How can a small protein fit a surface that mixes charged side chains, aromatic rings and exposed loop backbone? Each polar group it covers gives up contact with water, and each side chain it brings needs room. That is the problem posed by this site on a putative 3-methyladenine DNA glycosylase.

Target sequence: MRIDRDFLARPVLDVAPALLGALLQHDGVTLRLTEVEAYAGPADPGSHAYRGPTPRTEVMFGPPGHLYVYLSYGMHHCVNIVTGPDGTASAVLLRAAQVVEGLDLARERRQAGLSTPVTERDLARGPGRLTRALGLALRHDGLDLLAPEAEVRLRPGTRPPGVVRTGPRVGVSGEGGDGALFPWRFWIGDEPTVSAYRAAARRLGRAAPAGRHTPDEPQKDNDR

Starting binder, a 64-residue miniprotein: MEYYTIDLDNKEDRERLKKIYEKYRDVFHDQPGTPGKYIKVYSDGTIENPDHPDWKFKIEGFKE

Structure prediction before any mutation:
Amino acid sequence: MRIDRDFLARPVLDVAPALLGALLQHDGVTLRLTEVEAYAGPADPGSHAYRGPTPRTEVMFGPPGHLYVYLSYGMHHCVNIVTGPDGTASAVLLRAAQVVEGLDLARERRQAGLSTPVTERDLARGPGRLTRALGLALRHDGLDLLAPEAEVRLRPGTRPPGVVRTGPRVGVSGEGGDGALFPWRFWIGDEPTVSAYRAAARRLGRAAPAGRHTPDEPQKDNDR
Amino acid sequence: MEYYTIDLDNKEDRERLKKIYEKYRDVFHDQPGTPGKYIKVYSDGTIENPDHPDWKFKIEGFKE
Repeated sequence: MRIDRDFLARPVLDVAPALLGALLQHDGVTLRLTEVEAYAGPADPGSHAYRGPTPRTEVMFGPPGHLYVYLSYGMHHCVNIVTGPDGTASAVLLRAAQVVEGLDLARERRQAGLSTPVTERDLARGPGRLTRALGLALRHDGLDLLAPEAEVRLRPGTRPPGVVRTGPRVGVSGEGGDGALFPWRFWIGDEPTVSAYRAAARRLGRAAPAGRHTPDEPQKDNDR
Repeated sequence: MEYYTIDLDNKEDRERLKKIYEKYRDVFHDQPGTPGKYIKVYSDGTIENPDHPDWKFKIEGFKE
């Protein structure tokens, strides 16, 4: 597999599963991607671009191969790879990875502030953990992965990913989180570094008695 | 439902949210979430960006 501008310009549903097993490298740490999600922009109610561009999401509407990095709920960074032709706002969220090089640095970054030792399996197991292990922050937003001398590099994997599984996206409310309409989370089957959220759901995959996502509209109570 | 709003530019508000985050770190780390200046925290554990109300998640068994 060749990862160039033409590859990343393809539809996000073709790019996302093909990024499984790919290598993402920064500052001496290399990740092998094991779980990703696809977001299709204005046509996708789960996308940050669903309601059009904002200053924060402007990078999503730019050329493919650039990073879209944001601070999620004020607490952790998430990173996406912009896909599709310039002017489209599709992107692949990187959810989980295996650290394959730079284990000591990745562990140091992840262990800061924690008393319980972080296992090798858990270093990049979830979107917030992934960016912390790799050392990404808001300053990497907009970075071109395909530029000469790019600080963050994306390369083809060295081994096949095996079985690819699909399912609903995590943490997306409403229609965009519906697994029948948007089964746009992709992961390597039987891979221990895939995020535990799927396996650790308090109720069988969060399937409430109704069997549907049941978001309530925000109540209009402004008493504070 | 009762809620309060975190202003991420306010230090005291950030520290309040950080305490919730540290208690429920595993739930937060799995959330792609949204960027934004403001976060609504509901008494039932719903976490929401008011500029993107279709983007939210719920912390089960939430106790602040």

All structures and binding outcomes here are computed, and none is measured. Each mutant is made from the current lead, initially the starting binder, and compared with it.

Binder Asp26 forms a salt bridge with target Arg129, while binder Gln31 lies against target Tyr73 and has a backbone hydrogen bond with His76. What follows from changing aspartate 26 to tyrosine and glutamine 31 to leucine?

Prediction: The pair is expected to reduce affinity sharply. The mutant cannot be placed reliably on the target, so its contacts are unknown. Losing a charge and an amide may both matter, but their effects cannot be separated.

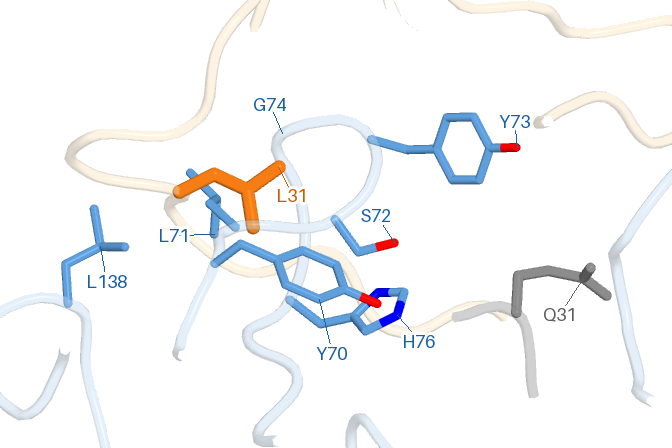
Glutamine 31 to leucine, overlaid on the starting pose near target Ser72, Tyr73 and His76, with the old side chain gray, the new one orange and target residues blue. In every panel, a dashed line is a polar contact in that particular model; the description keeps to bonds found in a majority of the models.

In the binder's second helix, His29 touches target His76, Gly128 and Arg129 and bonds backbone to backbone with Gly128. How does histidine 29 to glutamate fare?

Prediction: Predicted affinity is much higher, and this mutant becomes the current lead. Glu29 keeps the Gly128 bond and adds a salt bridge to Arg129, a likely source of the gain in this arginine-rich patch. The pose also shifts, bringing binder Leu8 and Leu17 against target Tyr73.

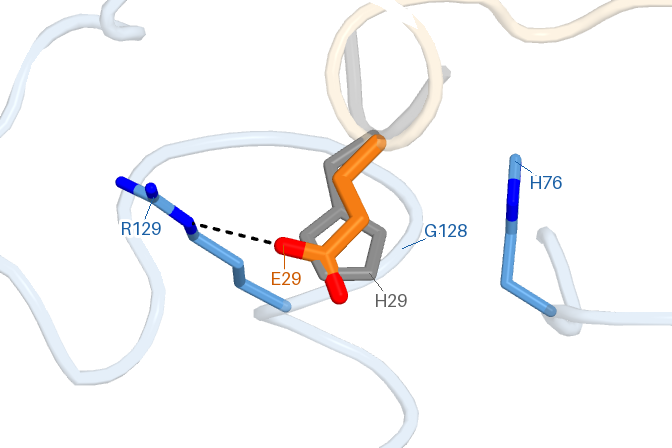
Histidine 29 to glutamate, beside target His76, Gly128 and Arg129.

Asp9, in a binder loop, has no lasting contact with the target. What does aspartate 9 to glutamate do?

Prediction: Predicted affinity is essentially unchanged, and Asp9 stays. Glu9 finds no steady partner either, so lengthening this acid probably matters little.

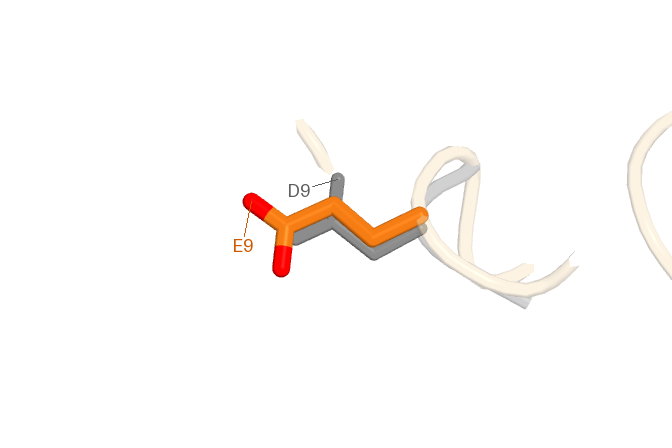
Aspartate 9 to glutamate, with no target residue near enough to show.

Binder Lys18, in the first helix, touches target Met75. Binder Arg25, in the second, rests on target Leu114 near the like charge of Arg132. What about lysine 18 to valine with arginine 25 to tryptophan?

Prediction: This mutant underperforms badly in silico and is dropped. Val18 still meets Met75, but Trp25 only grazes target Arg110 and Arg129, and the pose shifts. Lost Leu114 packing may outweigh any relief of repulsion, though neither change is tested alone.

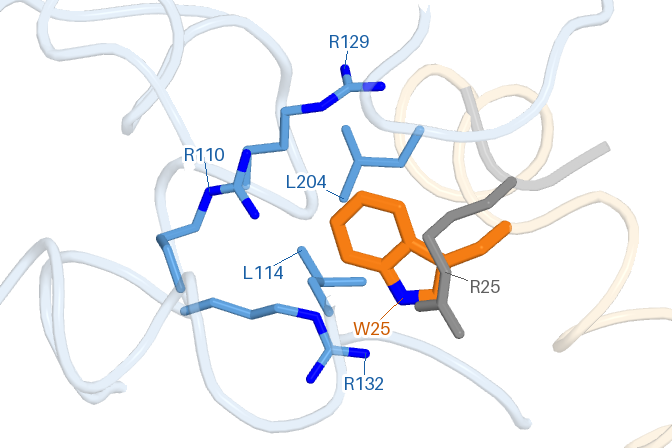
Arginine 25 to tryptophan, with target Arg110, Leu114, Arg129 and Arg132.

The binder's loop residue Trp55 sits among target Tyr39, Gly46, His48, Gly171 and Val172, hydrogen bonding to the Gly46 backbone. What is the effect of tryptophan 55 to phenylalanine?

Prediction: The two are about level by the score, and Trp55 remains. Phe55 loses the Gly46 bond but keeps most of the packing and gains a backbone hydrogen bond with target Ser173. A smaller ring appears sufficient.

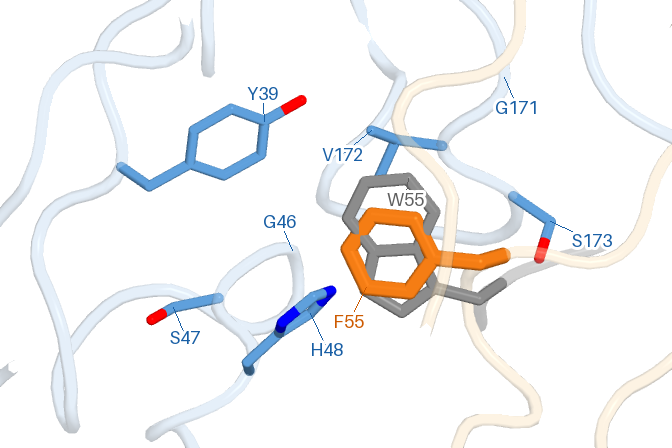
Tryptophan 55 to phenylalanine, among target Tyr39, Gly46, His48 and Val172.

Binder Glu29 pairs with target Arg129 and bonds to the Gly128 backbone. What comes of changing glutamate 29 to arginine?

Prediction: The change is predicted to impair binding severely, so Glu29 stays. Arg29 retains the backbone bond but loses the salt bridge and lies near target Arg110 and Arg132. Repulsion in place of attraction is the likely cause.

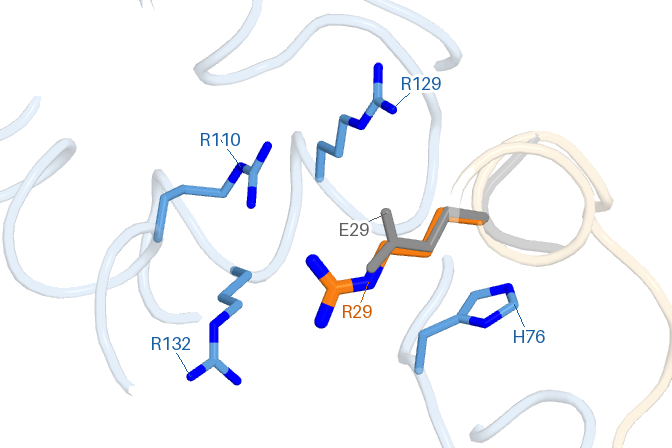
Glutamate 29 to arginine, near target Arg110, Arg129 and Arg132.

Gly33, in the loop after the binder's second helix, has a backbone hydrogen bond with target His48. How does glycine 33 to leucine compare?

Prediction: Predicted affinity is far lower, and glycine is retained. Leu33 makes a backbone bond with target Ser72 instead. The loop may need glycine's small size or unusual backbone freedom to settle against His48.

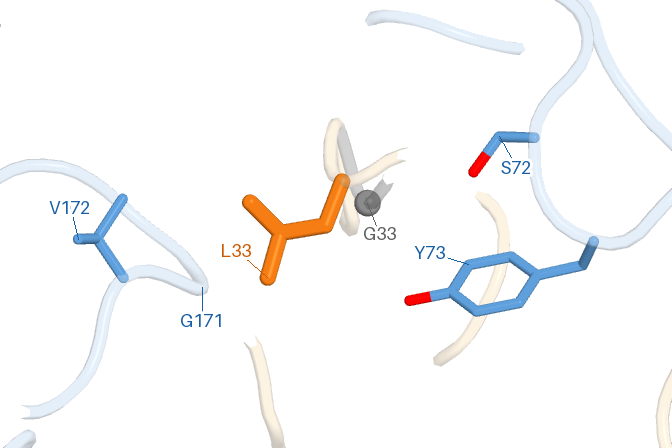
Glycine 33 to leucine, with target Ser72, Tyr73, Gly171 and Val172.

From another binder loop, Leu8 leans on target Tyr73. What happens on changing leucine 8 to glutamine?

Prediction: The mutant is inferior by the score and is set aside. Gln8 hydrogen bonds to the backbone of target Gly74, which probably does not repay the loss of nonpolar contact with the tyrosine ring.

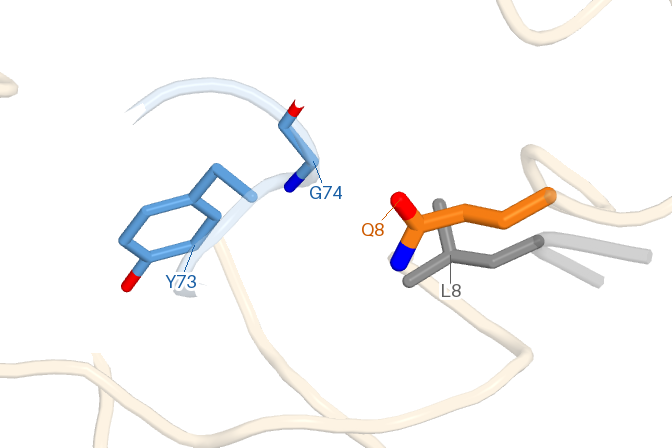
Leucine 8 to glutamine, beside target Tyr73 and Gly74.

Binder Asp26 still bridges to target Arg129, whereas the binder's loop residue Glu60 has no steady target partner. What results from aspartate 26 to histidine with glutamate 60 to alanine?

Prediction: Together they are expected to reduce affinity, and neither is kept. His26 has only a backbone hydrogen bond with Arg129, which now pairs with binder Asp30. Removing two acids may weaken attraction to this positive site, but each one's share is unknown.

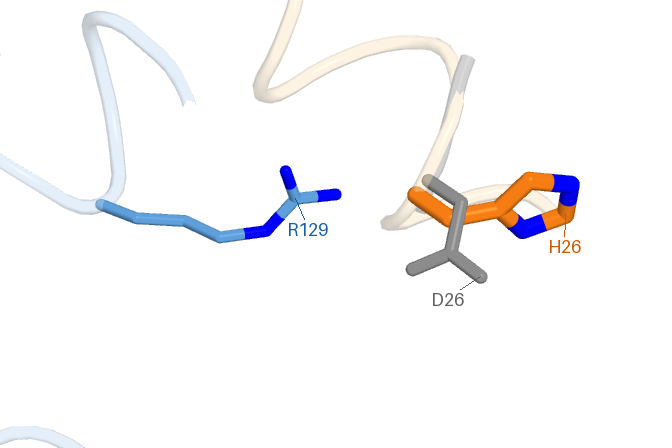
Aspartate 26 to histidine, next to target Arg129.

In the binder's loops, Gln31 has a backbone hydrogen bond with target His76, and Pro50 makes no persistent target contact. How do glutamine 31 to asparagine and proline 50 to alanine perform together?

Prediction: The mutant outperforms the current lead in silico and replaces it, carrying both changes forward. Asn31 keeps the His76 bond, and Ala50 likewise lacks a steady partner. Binder Pro32 gains contact with target Pro127, and binder Gly33 adds a backbone bond with target Tyr70. The loop may seat better, though either change could be responsible.

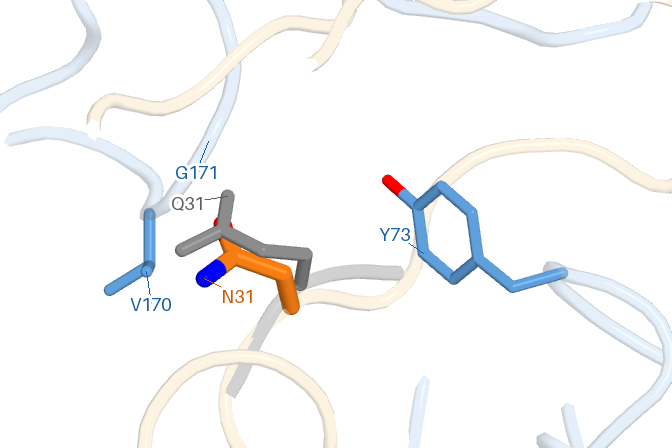
Glutamine 31 to asparagine, near target Tyr73, Val170 and Gly171.

Binder Asn31 now holds the bond with target His76, and binder Trp55 contacts target Tyr39, Gly46, Gly171 and Val172. What if we change asparagine 31 to glutamine and tryptophan 55 to tyrosine?

Prediction: The combination is predicted to impair binding, and the current lead stands. Gln31 adds contacts with target Ser72 and Tyr73. Tyr55 bonds to Gly46 and touches target His48 but leaves Tyr39 and Gly171, while binder Leu8 and Leu17 slip off Tyr73. This rearranged packing may explain the loss, which cannot be assigned to one change.

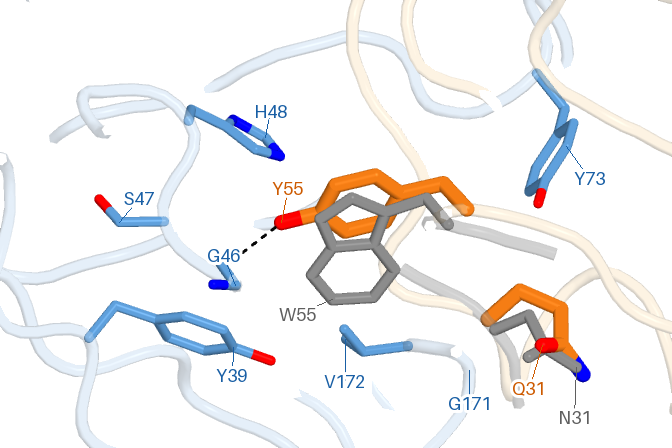
Tryptophan 55 to tyrosine and asparagine 31 to glutamine, with target Tyr39, Gly46, His48 and Tyr73.

With binder Asp26 salt-bridged to target Arg129, what does aspartate 26 to serine do?

Prediction: Modelled affinity hardly moves, and Asp26 stays. Ser26 makes a backbone hydrogen bond with Arg129, and binder Asp30 takes up the salt bridge, perhaps compensating. The same handover accompanies His26, so that mutant's deficit may owe more to histidine's bulk or the loss of binder Glu60.

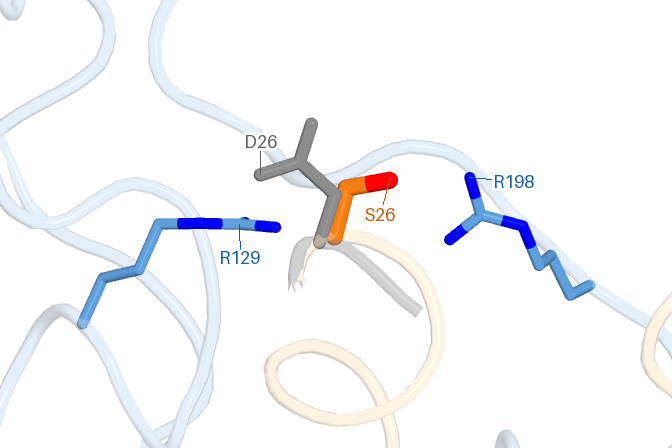
Aspartate 26 to serine, with target Arg129 and Arg198.

Binder Gly33 has backbone bonds with target His48 and Tyr70, while binder Trp55 lies against target Tyr39, Gly46, Gly171 and Val172. What follows from glycine 33 to serine with tryptophan 55 to tyrosine?

Prediction: The mutant is far inferior by the score and is discarded. Ser33 keeps both bonds and adds contacts with target Ser72 and Tyr73, but binder Asn31 and Pro32 each lose a backbone bond. Tyr55 contacts only target Gly46 and His48. A side chain at position 33 may disturb the loop, consistent with the leucine result, although Tyr55 could contribute.

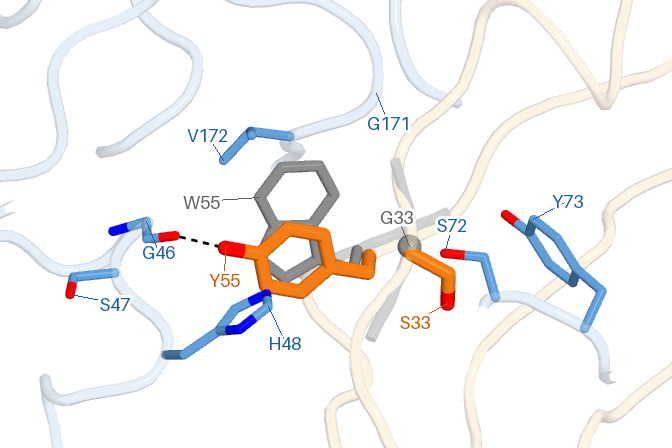
Tryptophan 55 to tyrosine and glycine 33 to serine, near target Gly46, His48, Ser72 and Tyr73.

Binder Glu29 pairs with target Arg129. On a binder strand, Lys56 bonds backbone to backbone with target Gly171 and touches Ser173, Ala201 and Arg203. How does glutamate 29 to arginine fare alongside lysine 56 to isoleucine?

Prediction: Predicted affinity is much lower, and neither change is adopted. Ile56 preserves the lysine's contacts, whereas Arg29 gives up the salt bridge and again approaches target Arg110 and Arg132. Since the charge reversal alone causes a large predicted loss, it probably dominates here.

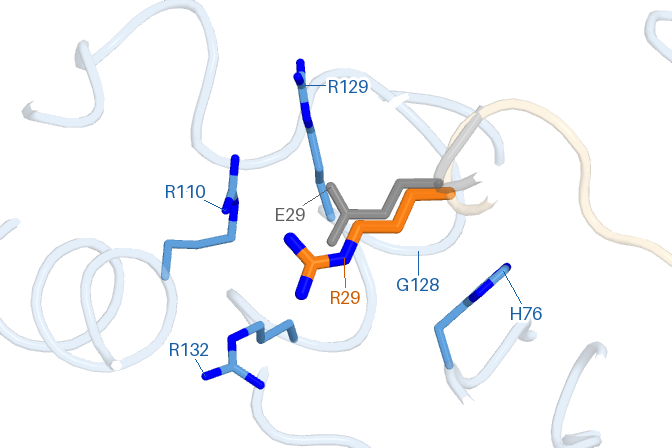
Glutamate 29 to arginine, among target His76, Arg110, Gly128, Arg129 and Arg132.

Binder Trp55 hydrogen bonds to the backbone of target Gly46 and nestles against that residue, Tyr39, Gly171 and Val172. What is the effect of tryptophan 55 to histidine?

Prediction: The mutant roughly matches the current lead in silico, and Trp55 is kept. His55 preserves the Gly46 bond but not the packing. Phenylalanine makes nearly the opposite trade, so perhaps either interaction suffices, though the contacts do not fully explain this tolerance.

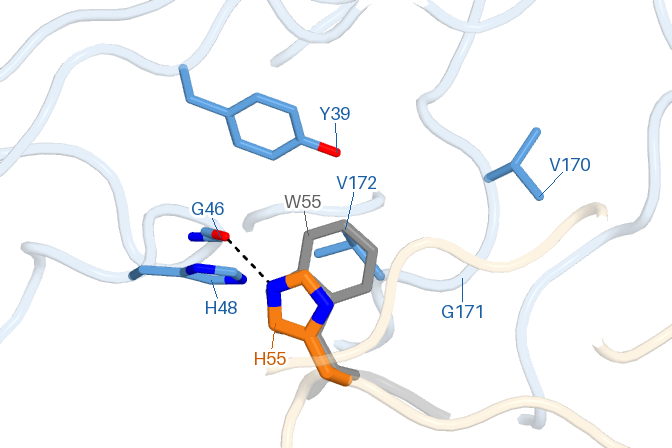
Tryptophan 55 to histidine, with target Tyr39, Gly46, His48 and Val172.

The best design overall carries histidine 29 to glutamate, glutamine 31 to asparagine and proline 50 to alanine. Its predicted affinity is far higher than the starting binder's, and its interface is modelled with confidence.

Final sequence: MEYYTIDLDNKEDRERLKKIYEKYRDVFEDNPGTPGKYIKVYSDGTIENADHPDWKFKIEGFKE

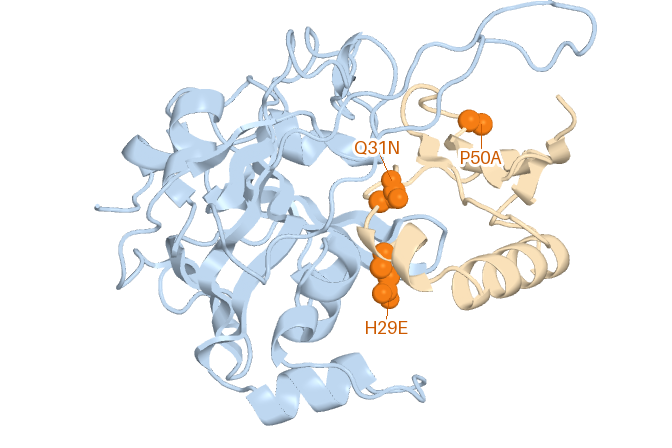
The final complex, with the target pale blue, the binder pale orange and side chains that differ from the start as orange spheres.

What does this target want from a binder? The predictions favor an acidic second helix facing the target's arginines, above all glutamate at binder position 29 to pair with target Arg129. Binder Asp26 also pairs with Arg129 but can give way to serine, and binder Asp30 meets target Arg198. In the following loop they favor glycine at 33, within a stretch that makes backbone bonds with target His48, Tyr70, Ser72 and His76. Asparagine at 31 is favored in combination with alanine at 50.

Around target Tyr73, the favored design places nonpolar side chains: binder Leu8, Leu17, Phe28, Ile39, Ile47 and Phe57, of which only Leu8 is tested. Binder positions 54 and 56 bond through their backbones to target Ser173 and Gly171, and between them position 55 accepts tryptophan, phenylalanine or histidine. Tyrosine there appears only in underperforming pairs, as do aromatic residues at 25 or 26 and leucine at 31, so these call for caution. The predictions argue most directly against arginine at 29, a bulky side chain at 33 and a polar one such as glutamine at 8.